Scientist: The target is the type I-B CRISPR-associated protein Cas5 from Thermotogaceae.

Target sequence: MKVLVFDVFGKYALFRRSYTTTSSTSYCFPPRTAICGLLGAILGICNPTSDSSEHLRSFDSAHFAVRLLNPVRKINIATNYVETKSGQKNPRTQILLELIKDPAYRIYVSEFEKYEELQRYLQNKICVFTPYLGQAQMIADFRYVGSFEAASVSPPLEVHTVIKILDGTKIFPKAEQVFIQERMTLNMDNKRKPTVFASYWVEKNALPIKVLQYNEPIYAIRELGENVCWID

Starting minibinder: GDEEKKKFIRILKKQAKYNLKETPKDKKEERKSLREVIKAAEKFEKDLSEENEDALAEAVRKYGKHGPTILKFLLQFIEEQ

Here is the predicted structure of the unmutated complex.
Amino acid sequence: MKVLVFDVFGKYALFRRSYTTTSSTSYCFPPRTAICGLLGAILGICNPTSDSSEHLRSFDSAHFAVRLLNPVRKINIATNYVETKSGQKNPRTQILLELIKDPAYRIYVSEFEKYEELQRYLQNKICVFTPYLGQAQMIADFRYVGSFEAASVSPPLEVHTVIKILDGTKIFPKAEQVFIQERMTLNMDNKRKPTVFASYWVEKNALPIKVLQYNEPIYAIRELGENVCWID
Amino acid sequence: GDEEKKKFIRILKKQAKYNLKETPKDKKEERKSLREVIKAAEKFEKDLSEENEDALAEAVRKYGKHGPTILKFLLQFIEEQ
């Protein structure tokens, strides 16, 4: 199958967990919705208004995988927030934001309707809107890597991407590794309520994960020497 | 061997300490079960008795009730040594 590969990176990222409160913590890698937003900004499909789900539907047939290119490094910063209710003047409230420092990710995209258009934009460094890593202040840069033929492969092998946790998944942890477990939504309904969740293992130091058993396809990209698992 | 078993115990303990650091404070039962894993791992590292191995295994099983965990794979490798 064909797989489009590019890198995305910046100084900071904030992939906000699905909260509606003032508390703001970050996933350590971009969820599907953040990837769709990034691609939408590049292609000019992005609509940040009330009908923001249109860019998500543009990628419904696409599968994504994510490799960390840098170790996960989280920092906490205080930010000032002016709380205004009914136009009243309030004291500033400080909110702690958990950011990813020096985020760098390799993104893998399966074939979909706009595959060749996306490839052309990535190759030529074209973006219609400024892409960002989770929040609009987190400006993203990107770099085309290639379009490759990927082949299905079987464990045991090393996987270079984050791994969706499945029944029957077995891995071999190594001494130098530390694992992060993330729980994310895969989609939302029209009222922005999460309907499907998945859990993932992420290696904190961006090291490949030795997989002994896995109940979904794993794909090898020979030219990169990488094995990938879809997040969706 | 005893040296390989101790290596996996140290890896398990390191991972459990990281999990505890990253577990929200309001998840008290989850945090408690992680502290029990760490304590059982420390005892087992100092004394490789079957009793201490079984205590670690029970602590990991109790923690695993909160969801999938890497600690189960580490326990399996310890038990195979």

Every structure and binding verdict here is a computed prediction, not a measurement.

The first mutant is p.Phe73Asn, in binder helix 4, where the phenylalanine lies against target Thr169, Lys170, Ile171 and Trp201. Is it worse at binding than the starting design?

Colleague: No, it is predicted to be far better, and becomes the parent sequence. Asn73 touches target Ile171 and hydrogen-bonds to its backbone. Binder Thr69 and the Ile70 backbone gain hydrogen bonds to target Gln181, and binder Pro68 meets target Ser199. This target strand probably offers a backbone polar group that an amide can satisfy and a phenyl ring cannot.

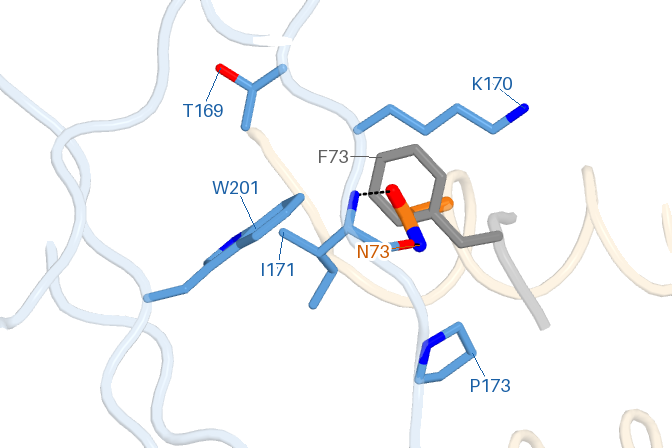
The p.Phe73Asn site, with the old side chain gray, the new one orange, and target residues including Ile171 and Trp201 blue. Only one of the repeated predictions is pictured each time, with dashes for its possible hydrogen bonds; the text counts only contacts that most of the models share.

Scientist: Binder Phe77, a turn further along, nestles among target Lys170, Ile171, Phe172, Pro173 and Leu212. Is p.Phe77Ala likely to reinforce the interaction?

Colleague: No, the prediction has it severely undermined. Alanine holds no lasting contact, and although some contacts form elsewhere, binder Lys14 and Thr69 lose hydrogen bonds. A methyl group is presumably too small to cover this largely hydrophobic patch.

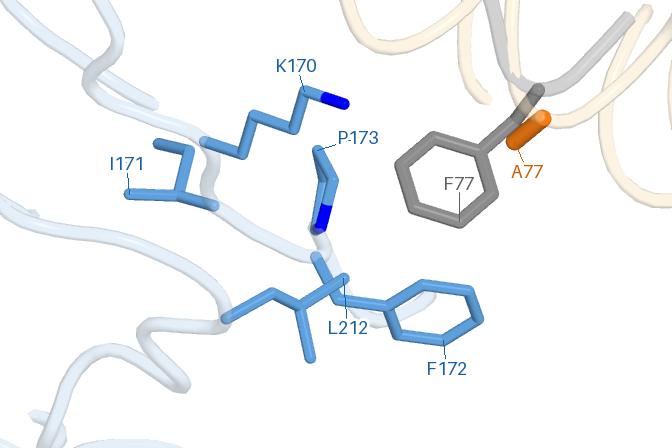
The p.Phe77Ala site, with target Phe172, Pro173 and Leu212.

Scientist: In binder helix 1, Gln15 rests on target Phe179 and hydrogen-bonds to its backbone. Is p.Gln15Tyr a gain or a loss, in your view?

Colleague: A large predicted loss. Tyrosine touches target Pro173, Gln177 and Phe179, but bonds to the backbone at Lys174 and Gln177 instead. Binder Tyr18 also loses target Ile180, and binder Thr69 its bond to target Gln181. The bulky ring may unsettle the surrounding fit.

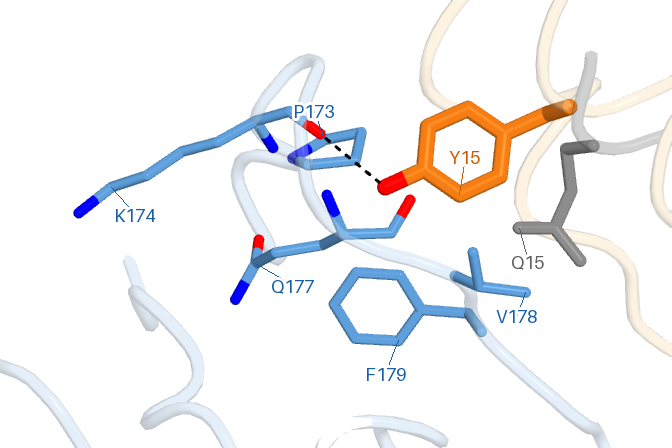
The p.Gln15Tyr site, with target Lys174, Gln177 and Phe179.

Scientist: Binder Pro68, in the loop before helix 4, touches target Ser199. Would p.Pro68Asn be preferred over the parent sequence?

Colleague: Yes, it is predicted to bind better, and joins Asn73 in the parent sequence. Asn68 sits against target Gln181, which gains hydrogen bonds to the backbones of binder Gly67 and Thr69. Binder Ile11 reaches target Pro173, while binder Ile70 gives up target Ile171 and its backbone bond to Gln181. Removing proline's rigid ring may let the loop settle around that glutamine.

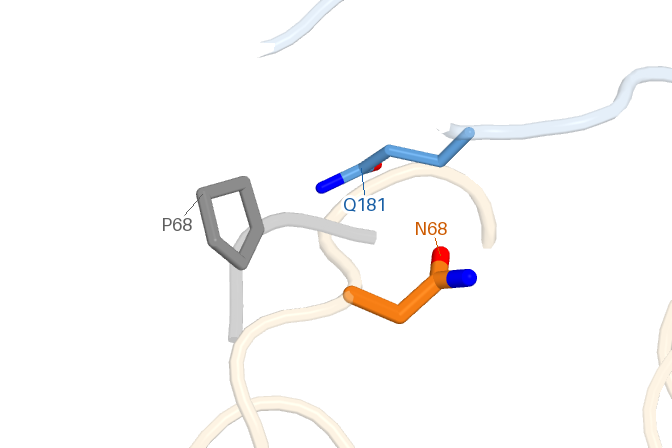
The p.Pro68Asn site beside target Gln181, with the old binder laid onto the new pose.

Scientist: Binder Thr69 starts helix 4, bonding to target Gln181 through both backbone and side chain. Can p.Thr69Val out-bind the parent sequence?

Colleague: No, it ties in the predictions, so threonine stays. Valine keeps the backbone bond and leans on target Ile165 and Trp201, suggesting the hydroxyl is dispensable.

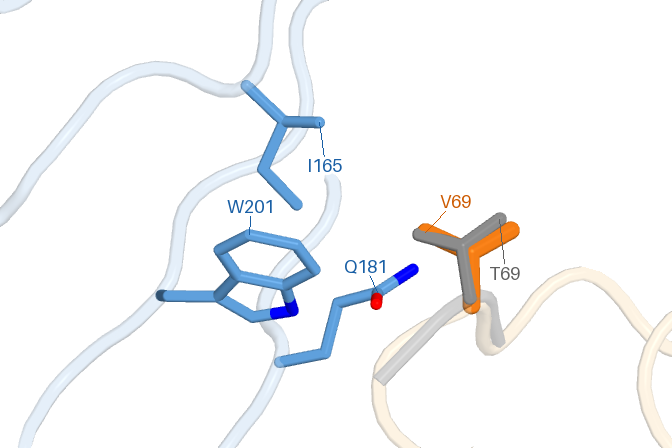
The p.Thr69Val site, with target Ile165, Gln181 and Trp201.

Scientist: Its neighbour Ile70 contacts target Phe179 and Trp201. Does p.Ile70Thr impair binding?

Colleague: No, predicted binding is left intact, though the swap isn't kept. Threonine only grazes target Phe179, Gln181 and Trp201, so close hydrophobic packing here seems to add little.

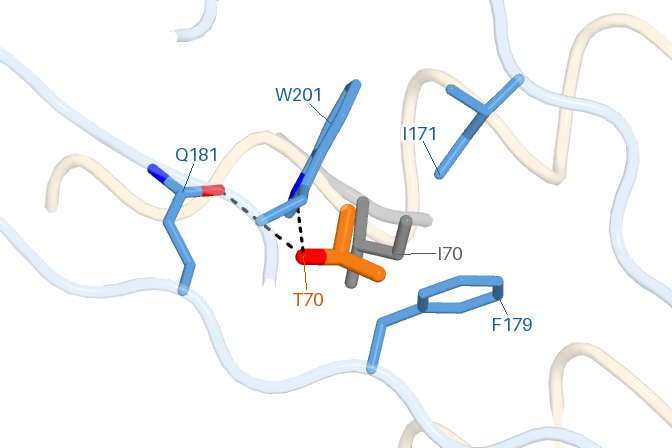
The p.Ile70Thr site, with target Phe179, Gln181 and Trp201.

Scientist: Binder Lys14, in helix 1, hydrogen-bonds to the backbone of target Ala175 and touches Val178. Is p.Lys14Val worse than the parent sequence?

Colleague: No, it is computed to be about equivalent, and lysine stays. Valine merely brushes target Val178, which suggests the lost bond matters little.

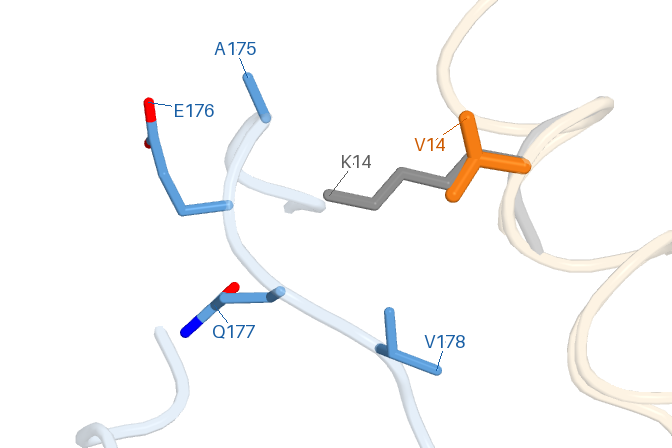
The p.Lys14Val site, with target Ala175 and Val178.

Scientist: Back at binder Ile70, against target Phe179 and Trp201, is p.Ile70Val likely to reinforce the interaction?

Colleague: No, it is expected to leave it as is. Valine retains only target Phe179. As with threonine, a smaller side chain apparently suffices.

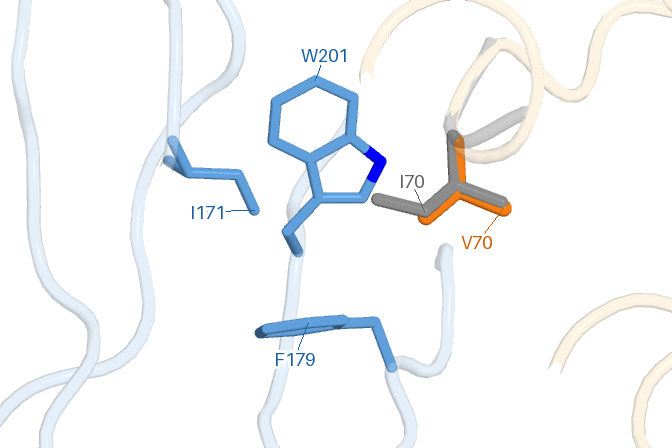
The p.Ile70Val site, with target Ile171, Phe179 and Trp201.

Scientist: Binder Gln76, in helix 4, lies against target Lys170. Would you call p.Gln76Lys a gain or a loss?

Colleague: Seemingly neither; a predicted wash. The new lysine leaves target Lys170 and just skims Thr169. This position is probably peripheral enough for the like charges to avoid each other.

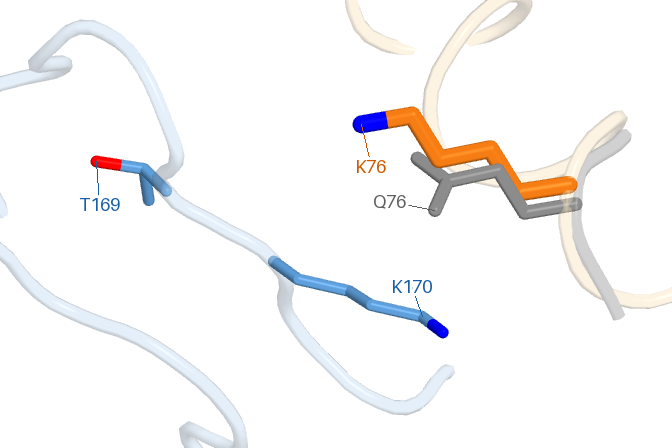
The p.Gln76Lys site, with target Thr169 and Lys170.

Scientist: Binder Thr69 still has its backbone and side-chain bonds to target Gln181. Would p.Thr69Leu be preferred?

Colleague: No, neither version is predicted to bind better. Leucine keeps just the backbone bond. Threonine, valine and leucine all share it, so it may matter more than the side chain.

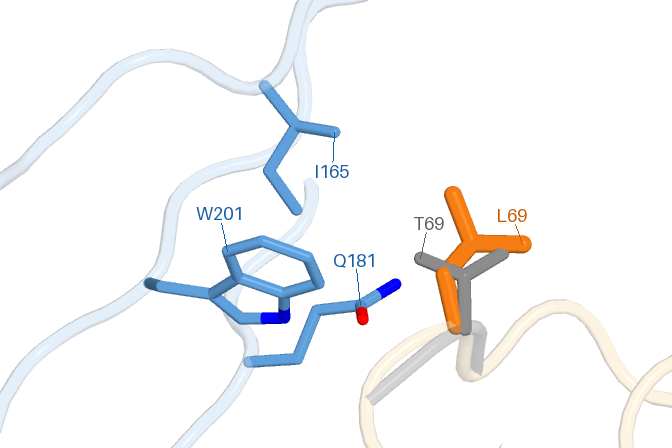
The p.Thr69Leu site, with target Ile165, Gln181 and Trp201.

Scientist: Take binder Lys14 again, on target Ala175 and Val178. Can p.Lys14Met out-bind the parent sequence?

Colleague: No, the prediction is a tie. Methionine finds no stable contact, further suggesting that this side chain contributes little.

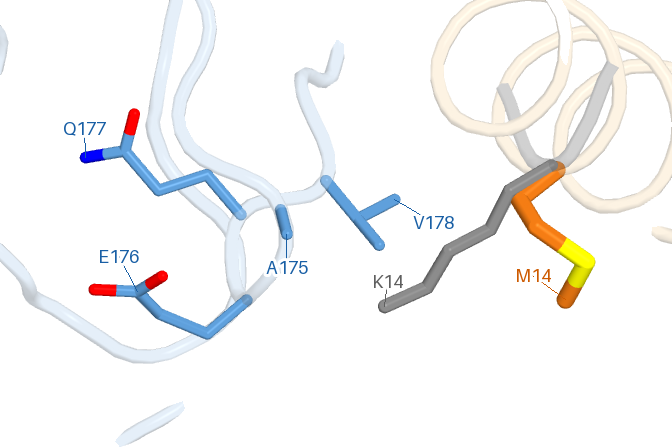
The p.Lys14Met site, with target Ala175 and Val178.

Scientist: Binder Phe8, in helix 1, presses against target Phe172 and Pro173. Does p.Phe8Tyr impair binding?

Colleague: No, modelled binding holds steady. Tyrosine meets the same residues, so the ring likely does the same job with room for the hydroxyl. None of these ties changes the parent sequence.

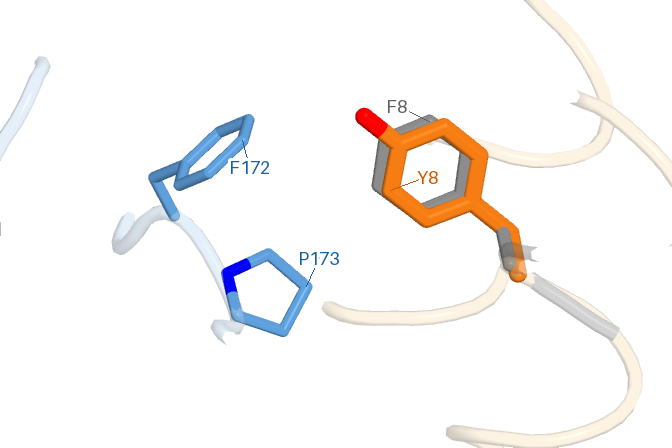
The p.Phe8Tyr site, with target Phe172 and Pro173.

Scientist: In the binder loop, Asn68 sits against target Gln181. Is p.Asn68Leu worse at binding than the parent sequence?

Colleague: Yes, it is predicted to be worse, so asparagine stays. Leucine still touches target Gln181, while binder Gln76 loses target Lys170. These contacts don't readily explain the drop, though a small polar residue may suit this loop better than leucine or proline.

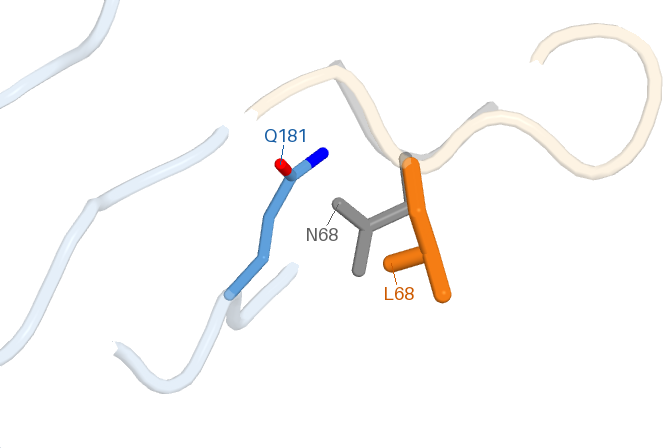
The p.Asn68Leu site, with target Gln181.

Scientist: Binder Ile11, in helix 1, touches target Pro173 and Ala175. Is p.Ile11Val likely to reinforce the interaction?

Colleague: No, it is predicted to stay about as it is, and isoleucine remains. Valine reaches both residues, so the extra carbon appears unnecessary.

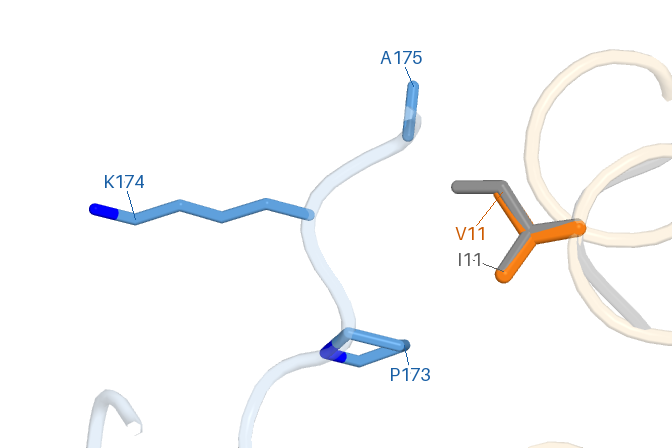
The p.Ile11Val site, with target Pro173 and Ala175.

Scientist: Binder Gln15 still contacts target Phe179 and bonds to its backbone. Is p.Gln15Trp a gain or a loss?

Colleague: A large loss in predicted binding. The binder shifts, with tryptophan lying on target Ala175 and bonding to the Gln177 backbone. Binder Phe8 loses target Pro173, and binder Ile11 trades target Pro173 and Ala175 for Phe172. Both aromatic swaps forfeit the bond to target Phe179, suggesting that this spot needs glutamine's slender amide.

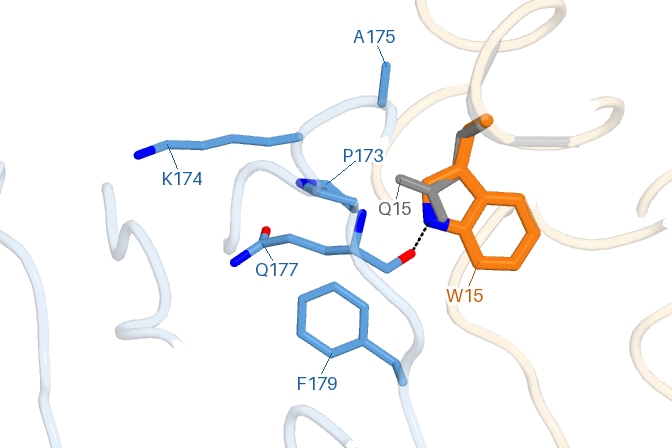
The p.Gln15Trp site beside target Ala175, Gln177 and Phe179, with the old binder laid onto the new pose.

Scientist: Which mutant is best overall?

Colleague: It is p.Pro68Asn/p.Phe73Asn, predicted to bind far better than the start, with a confidently modelled interface.

Its sequence: GDEEKKKFIRILKKQAKYNLKETPKDKKEERKSLREVIKAAEKFEKDLSEENEDALAEAVRKYGKHGNTILKNLLQFIEEQ

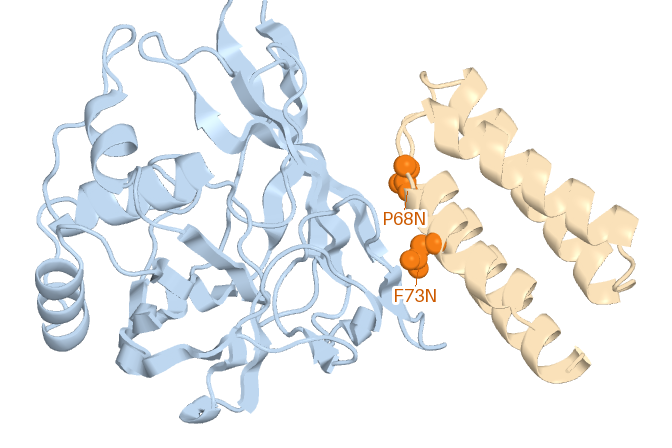
The whole final complex, target pale blue and binder pale orange, with the p.Pro68Asn/p.Phe73Asn side chains as orange spheres.

Scientist: So what does this target want from a binder?

Colleague: The predictions favor amides that hydrogen-bond to the backbone of its strands: binder Asn73 to target Ile171, and binder Gln15 to target Phe179. They also favor a large hydrophobic side chain, binder Phe77, over target Phe172, Pro173 and Leu212, and asparagine at binder position 68, with the neighbouring backbone bonding to target Gln181.

Binder positions 8 and 11 accept the conservative swaps tried, and 14, 69, 70 and 76 tolerate broader changes, without predicted gain. In the binder, the predictions argue against aromatic rings at 15, phenylalanine at 73, proline or leucine at 68, and trimming 77 to alanine.